Side-chain requirements of a minibinder for a Caenorhabditis nudix hydrolase

An exposed β-strand poses a particular chemical problem. Its backbone offers hydrogen bonds to a partner strand, but water offers them too, so a binder must also suit the surrounding mixture of nonpolar and charged side chains. The target here, putative nudix hydrolase 2 from Caenorhabditis, presents such a strand, and the binder is a 64-residue miniprotein. All structures and effects described below come from computation, and none is measured.

Target sequence: MTSSATSPTNGVDKNKNEEMVATPANCPYQLFNQEVVWNGKWIQTRQVGFKTHTGQVGVWQSVHRNTKPVEASADGVSIIARVRKQGKLYIVLVKQYRIPCGKLCLELPAGLIDAGETAQQAAIRELKEETGYVSGKVVMESKLCFLDPGLTDDSQCLVVVDVDGDAPENQNPVQVLDSTESIEVLLVEQSALMAYVTNLDSSSIVVESTLLAYAMGIQFATI

Starting binder: MIRIRLRVRGREIIIELDDDGLVTATVYQPNGSIWSIVFFLDDDESLDADMIDEILRRLRSYYR

Computed backbone of the complex, before any changes:
Amino acid sequence: MTSSATSPTNGVDKNKNEEMVATPANCPYQLFNQEVVWNGKWIQTRQVGFKTHTGQVGVWQSVHRNTKPVEASADGVSIIARVRKQGKLYIVLVKQYRIPCGKLCLELPAGLIDAGETAQQAAIRELKEETGYVSGKVVMESKLCFLDPGLTDDSQCLVVVDVDGDAPENQNPVQVLDSTESIEVLLVEQSALMAYVTNLDSSSIVVESTLLAYAMGIQFATI
Amino acid sequence: MIRIRLRVRGREIIIELDDDGLVTATVYQPNGSIWSIVFFLDDDESLDADMIDEILRRLRSYYR
Repeated sequence: MTSSATSPTNGVDKNKNEEMVATPANCPYQLFNQEVVWNGKWIQTRQVGFKTHTGQVGVWQSVHRNTKPVEASADGVSIIARVRKQGKLYIVLVKQYRIPCGKLCLELPAGLIDAGETAQQAAIRELKEETGYVSGKVVMESKLCFLDPGLTDDSQCLVVVDVDGDAPENQNPVQVLDSTESIEVLLVEQSALMAYVTNLDSSSIVVESTLLAYAMGIQFATI
Repeated sequence: MIRIRLRVRGREIIIELDDDGLVTATVYQPNGSIWSIVFFLDDDESLDADMIDEILRRLRSYYR
């Protein structure tokens, strides 16, 4: 049986058929045999062998996007859009069906960062596309967050955007959605946010966890 | 739960009030867009004609 043409100095450890994964000093595992298991147009799945300091051995499976631009620090943004309109402060939510969950999901407006965009530019663009609101002022951009780090390296920045809902350009907001998108828009007064999020009485609607945590943060900030 | 169905300039508007005083008012536009506002009524408020007029005023951006 002929071996592969790989160079011995650049090749895999031939006596074990294992390939160790380089790890930082704070990693509590030995990692080995990282591989792509399935690769699609939008995502890939991977697995890696791991060994704990007590000698337990296992396999960790994960999902990764294929779509993050090389220059981008995150896959996407979620937008905390604060709309002041007629003396009231609203938080913008969206409702859309999420095929992986099999349910309508209540969320912050969100989207992927395009090639050549900053997170702030993506937030302004996605807010306009999903809600029609324009002239938003970025107030804050978070550091990189991971959405479900036990399963995936899917990542985002949270961006706080203030919108003057009384401005002339915001009097007839119009969505610009892809033909595959169906997104409902809600303006929820800040004082009603926690109640709305927790009182949804539908067996078919759920709440995205970043939104729920934000609502809880507002509700319990003055313990 | 109170539910009021209105039609304004060819748009369906549904106003709902739950037992906790939470109002959800939704506009269904002809192009398929759906917009809602959500807020609490104060304890001394009710979903009367004046409040319905106020809700329609808040929704005006979304039905013309």

In the starting model, the binder's fourth strand pairs through Ile34, Ser36 and Val38 with target Val185, Leu187 and Glu189. On one side, binder Leu22 and Phe40 meet the target helix bearing Ala192 and Tyr196. On the other, the binder's helix approaches target Lys85 and the loop around Pro173. Each step swaps one or two binder residues in the baseline, the best design up to that point.

1. Predicted affinity for the Ser61→Asp variant goes up. This helix serine hydrogen-bonds to target Lys85 and the backbone of Gln171, whereas aspartate forms a salt bridge with Lys85 and rests against Gln171. Giving the lysine an oppositely charged partner is the likely source of the gain, and this variant becomes the baseline.

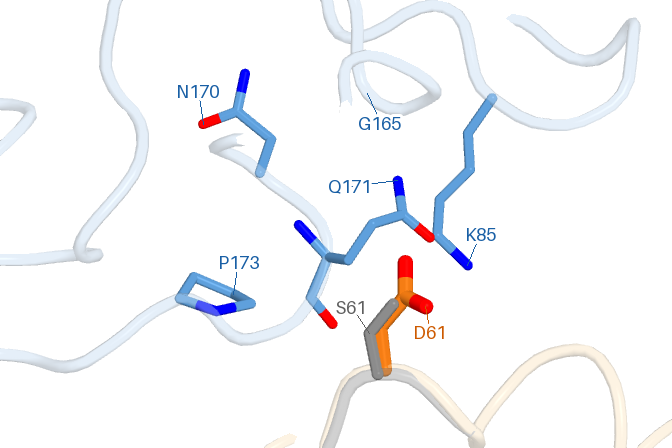
Ser61→Asp near target Lys85, Gln171 and Pro173, with the old side chain in gray, the new one in orange and target residues in blue. The close-ups each come from a single predicted structure, whose polar contacts are dashed; the text counts only contacts that most of the models share.

2. In the presence of Tyr62→Phe, predicted binding appears unaffected. Removing the hydroxyl from this helix residue costs the hydrogen bond to target Tyr133, but the ring stays on Pro173 and also meets Leu187. The ring may therefore matter more than its hydroxyl. The baseline keeps tyrosine.

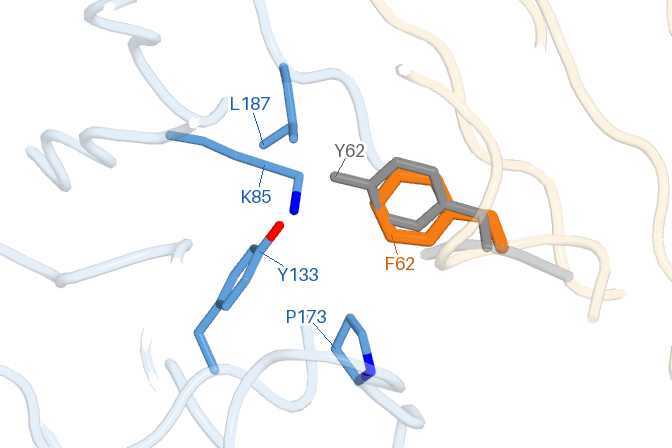
Tyr62→Phe with target Tyr133, Pro173 and Leu187.

3. Next to the baseline, the variant with Ile34→Glu and Arg57→Lys is predicted to bind far worse. Glu34 preserves the backbone pairing with target Val185, but sets a negative charge beside Glu184, where isoleucine offered hydrocarbon. In the helix, lysine only grazes target Gln86, as arginine did. Repulsion is the plausible cause, although the swaps are not separated, and neither is kept.

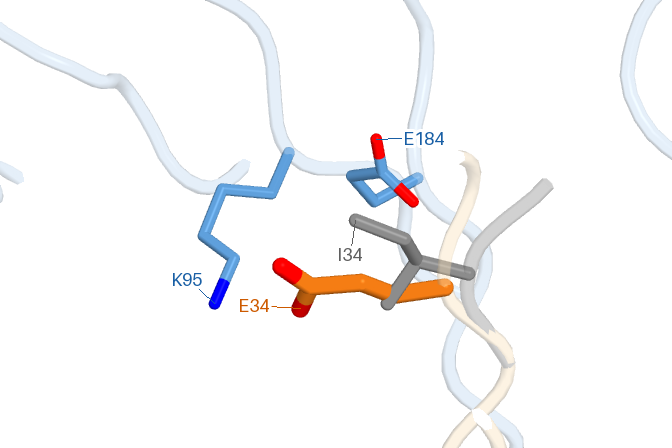
Ile34→Glu with target Lys95 and Glu184.

4. Predicted affinity for the Asp61→Pro variant goes down, so aspartate stays. The salt bridge disappears, leaving only glancing contact with target Lys85 and the loop from Gln171 to Pro173. Proline has no charge to offer, and its lack of a backbone NH may also unsettle the binder's helix.

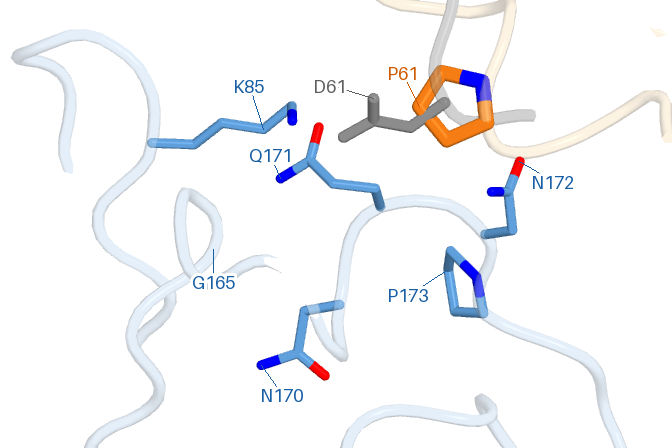
Asp61→Pro with target Lys85, Gln171, Asn172 and Pro173.

5. With Asp61→Pro and Arg64→His together, modelled binding appears diminished. The bridge to target Lys85 is again missing, and histidine at the binder's C-terminus gives up arginine's faint contact with target Val174. Proline alone is already unfavorable, so this discarded pair says little about histidine.

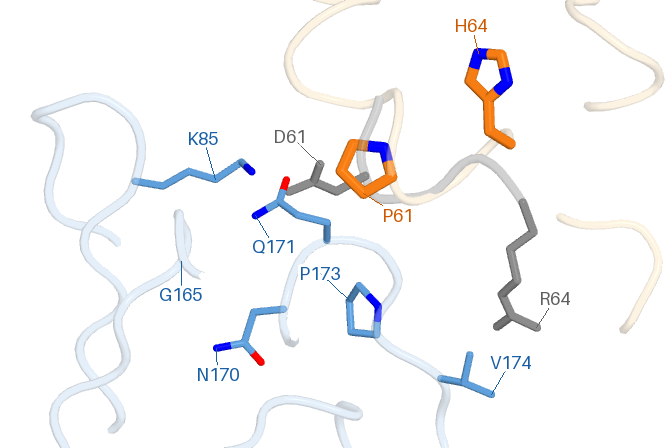
Asp61→Pro and Arg64→His with target Lys85, Gln171, Pro173 and Val174.

6. The variant with Ser36→Leu and Val38→Ala is expected to bind far worse than the baseline and is dropped. Both positions lie in the paired strand, where serine contacts target Leu186 and valine lies against Val188 and Tyr196. The variant cannot be placed reliably on the target, so its contacts are unknown. Crowding by leucine, a gap left by alanine, or both could be responsible.

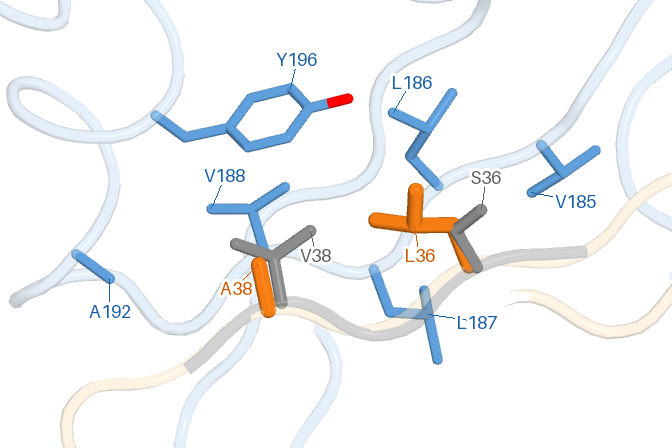
Ser36→Leu and Val38→Ala with target Leu186, Val188 and Tyr196.

7. Predicted affinity for the variant with Leu22→Pro and Arg58→Ile falls sharply. In the binder's third strand, position 22 leaves target Tyr196 for Ala192, and proline may distort the sheet. In the helix, Arg58 lies near the like-charged target Lys88 but bridges to Glu189, while isoleucine merely brushes Lys85, Gln86 and Tyr90. Either swap could account for the loss, and both are discarded.

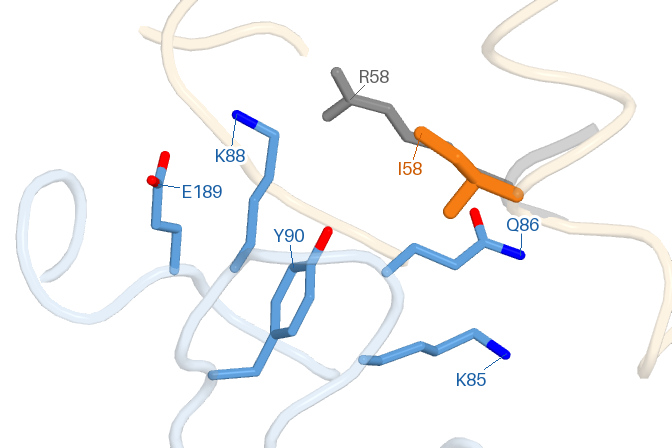
Arg58→Ile with target Lys85, Gln86, Lys88, Tyr90 and Glu189.

8. In the presence of Arg64→Gln, computed binding appears unaffected. Glutamine trades a faint contact with target Val174 for a hydrogen bond to the backbone of Gln171. A bond at a chain end probably competes with water and adds little. Arginine is retained.

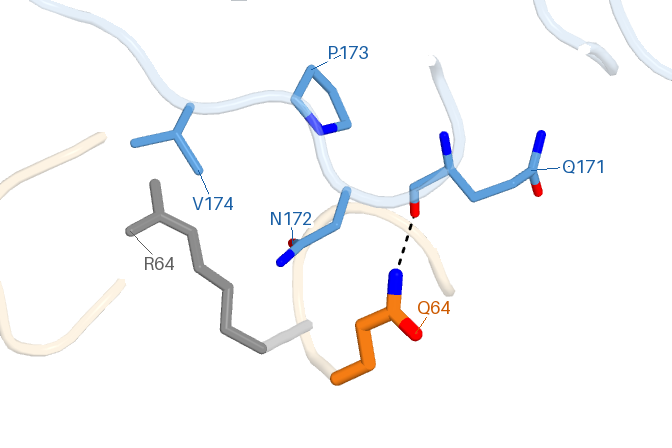
Arg64→Gln with the target loop from Gln171 to Val174.

9. Compared with the baseline, the variant with Ile34→Val and Tyr63→Gln is predicted to bind worse and is set aside. The smaller valine keeps the contacts with target Glu184 and Val185, and neither residue at position 63, in the binder's tail, touches the target consistently. Binder Trp35 loses contact with target Tyr133 and Leu187, but it does so in step 8 without penalty, so the contacts leave this result unexplained.

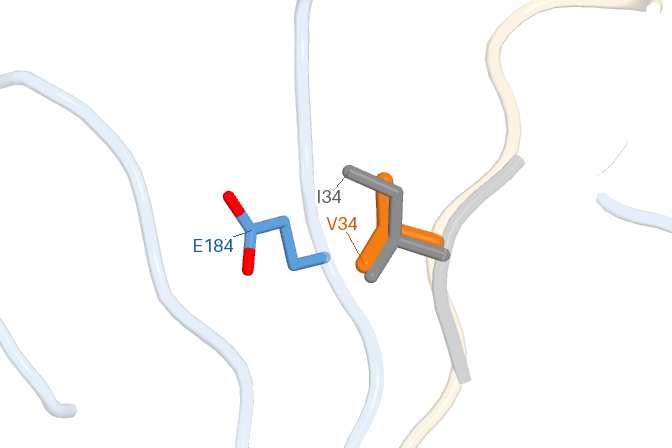
Ile34→Val with target Glu184.

10. Predicted affinity for the variant with Ser33→His and Phe40→Asn goes down. At one end of the paired strand, histidine turns a marginal contact with target Gln175 into a hydrogen bond. At the other, asparagine bonds to the backbone of Ser191 but rests only on Ala192, where phenylalanine covered Ser191, Ala192 and Ala195. The new bonds may not repay the lost nonpolar cover, though neither swap is tested alone. The baseline stands.

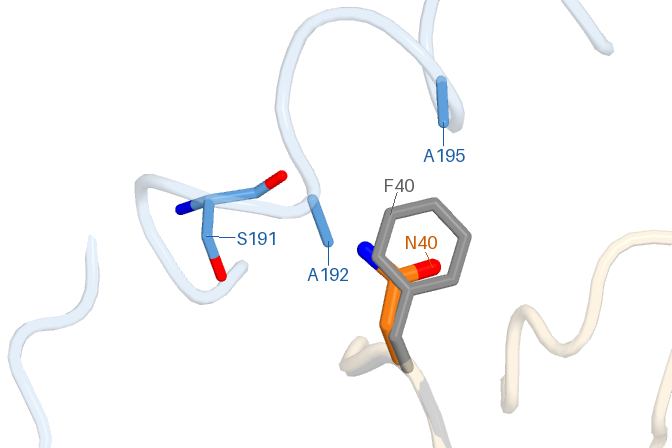
Phe40→Asn with target Ser191, Ala192 and Ala195.

11. With Ser36→Thr, predicted binding appears unaffected. Threonine reproduces serine's backbone bonds to target Val185 and Leu187 and its contact with Leu186. The extra methyl group seems to fit without obvious benefit, and the swap is not adopted at this step.

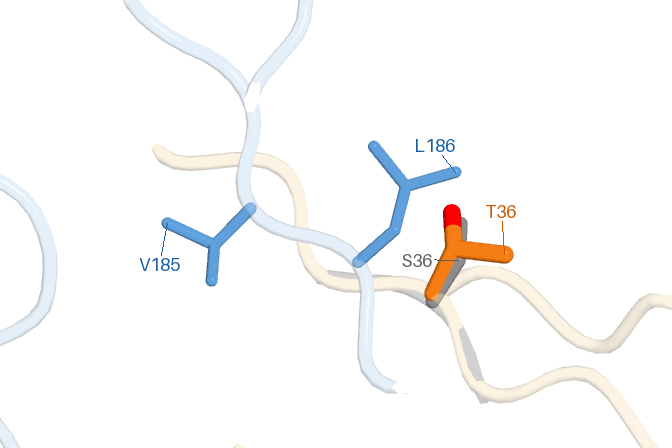
Ser36→Thr with target Val185 and Leu186.

12. Next to the baseline, the Ser36→Gly variant is expected to bind worse. The backbone pairing survives, but no side chain remains to meet target Leu186. That loss, together with glycine's flexibility in a strand, probably weakens the interface, and serine stays.

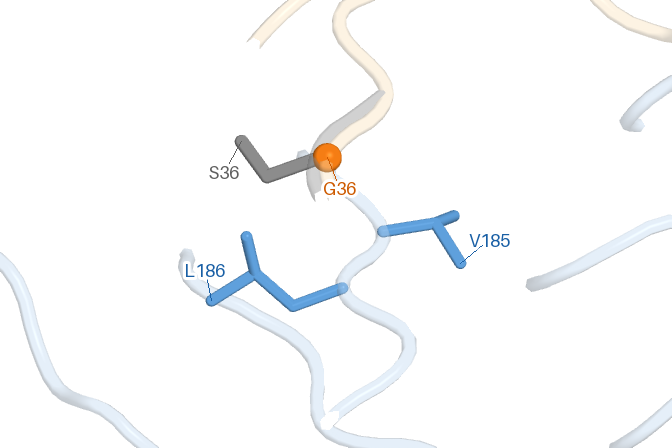
Ser36→Gly with target Val185 and Leu186.

13. Predicted affinity for the Asp61→Thr variant goes down. Threonine lies against target Gln171 and Pro173 and hydrogen-bonds to Lys85, but cannot form a salt bridge. Serine, proline and threonine all trail aspartate, which points to negative charge as the useful property. Aspartate is kept.

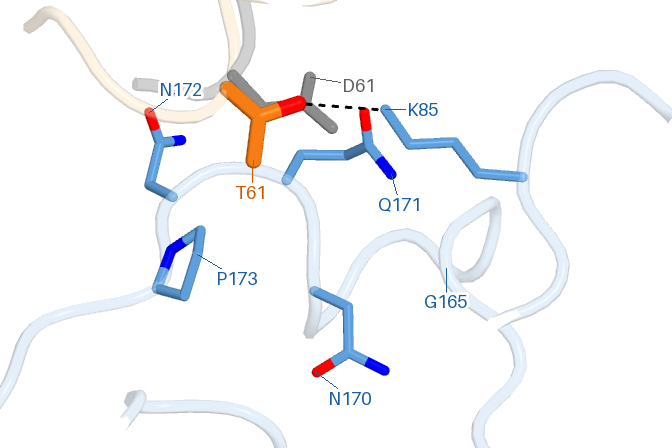
Asp61→Thr with target Lys85, Gln171 and Pro173.

14. In the presence of Arg58→Val and Arg64→Tyr, modelled binding appears diminished. Valine rests on target Lys85 and forfeits the bridge to Glu189, while tyrosine only skims Asn172. As in step 7, losing Arg58 accompanies a decline, which suggests a role for its charge without isolating it. Neither swap is carried forward.

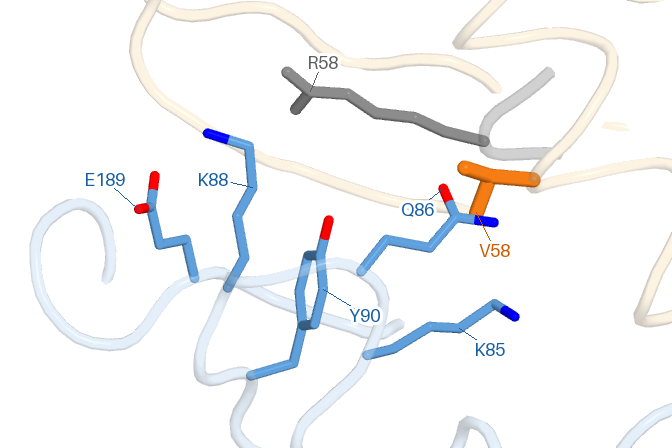
Arg58→Val with target Lys85, Lys88 and Glu189.

15. The variant with Gln29→Asn and Ser36→Thr is predicted to bind better than the baseline, and replaces it. Position 29, in the third strand, has no lasting target contact before or after, and threonine repeats serine's contacts. Elsewhere, binder Leu22 reaches target Ala195 and binder Arg64 bonds to the backbone of Asn172 and Pro173, while binder Asp61 no longer rests on Gln171. Since threonine alone is neutral, the gain presumably arises indirectly from Asn29 or from the combination.

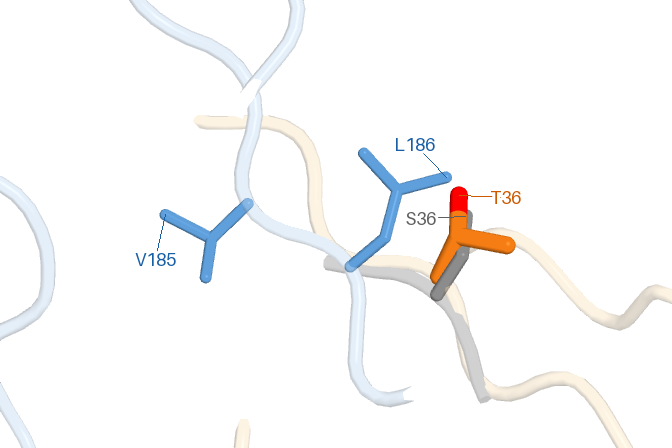
Ser36→Thr with target Val185 and Leu186.

16. Predicted affinity for the Phe40→His variant stays about the same. Histidine keeps the contact with target Ala192 but not those with Ser191 and Ala195. Asparagine also rests only on Ala192, so the decline in step 10 may reflect the absence of a ring, or the accompanying His33, more than the lost cover. The baseline keeps phenylalanine.

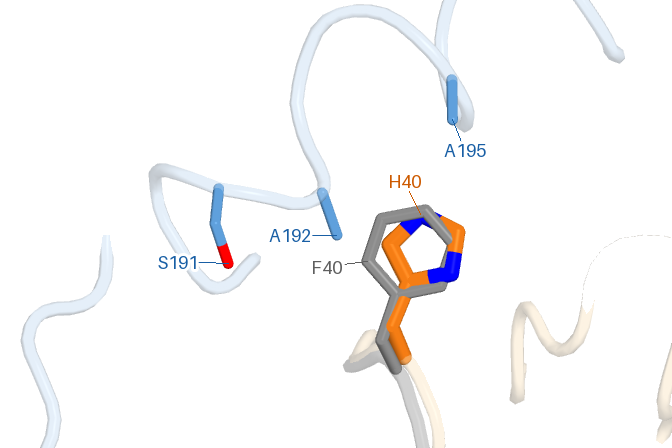
Phe40→His with target Ser191, Ala192 and Ala195.

17. With Thr36→Ile, computed binding appears diminished, and threonine stays. The contacts with target Val185, Leu186 and Leu187 are unchanged and offer no explanation. Taken with the other variants at this position, the result suggests that a small hydroxyl-bearing side chain suits it better than either glycine or a larger hydrocarbon.

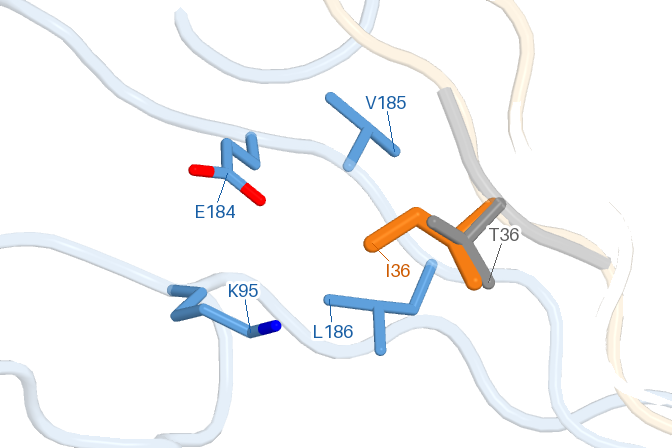
Thr36→Ile with target Lys95, Glu184, Val185 and Leu186.

18. Next to the baseline, the Arg60→Lys variant is predicted to bind better, and it is adopted. Both side chains are positive and only graze target Asn172 from the binder's helix. Binder Arg58 regains its bridge to target Glu189, which the step 15 design lacks, while binder Trp35 loses contact with Leu187. The benefit is probably indirect, perhaps through the restored bridge.

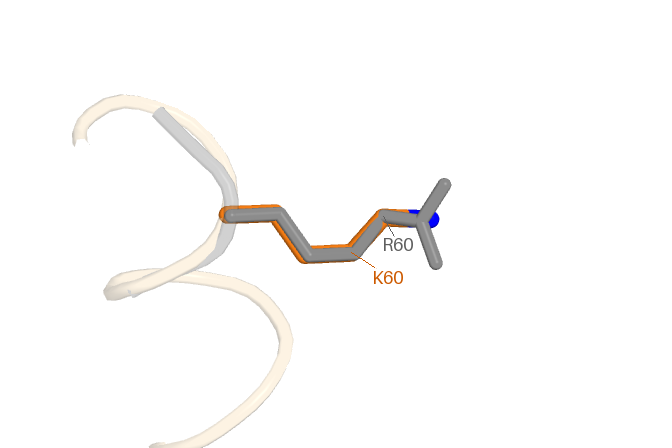
Arg60→Lys, with no target residue near enough to be drawn.

The best design overall carries Gln29→Asn, Ser36→Thr, Arg60→Lys and Ser61→Asp. Its interface is modelled with confidence, and it is predicted to bind far better than the starting binder.

Final binder: MIRIRLRVRGREIIIELDDDGLVTATVYNPNGSIWTIVFFLDDDESLDADMIDEILRRLKDYYR

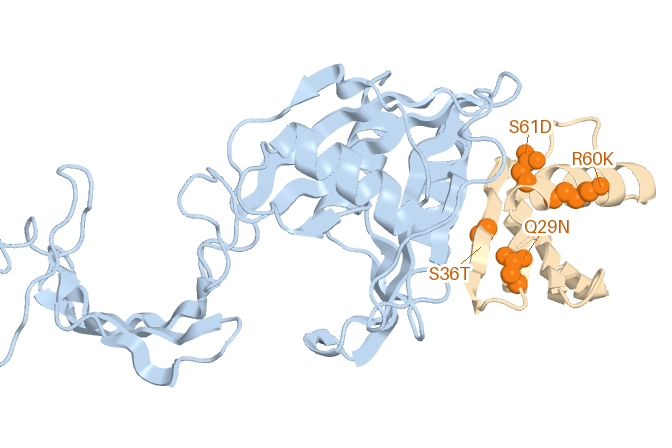
The final complex, with the target in pale blue, the binder in pale orange and the side chains that differ from the start as orange spheres.

The predictions favor a binder that pairs with the target strand from Val185 to Glu189 and flanks it with complementary charges. The clearest preference is for aspartate at binder position 61, facing target Lys85. Arg58 opposite target Glu189 also looks useful, though the evidence comes from paired swaps and an indirect effect. Along the binder's strand, the favored designs have isoleucine at 34, serine or threonine at 36, valine at 38 and a ring at 40. Binder Leu22 joins Val38 against target Tyr196, while binder Trp35, never varied, and an aromatic residue at 62 cover target Pro173. Asn29 and Lys60 belong to the best design despite making little or no direct contact.

The predictions disfavor the neutral replacements tried for Asp61, and glycine or isoleucine at 36. Less certainly, because other swaps accompany them, they also argue against an acid beside target Glu184, proline at 22, and leucine at 36 combined with alanine at 38.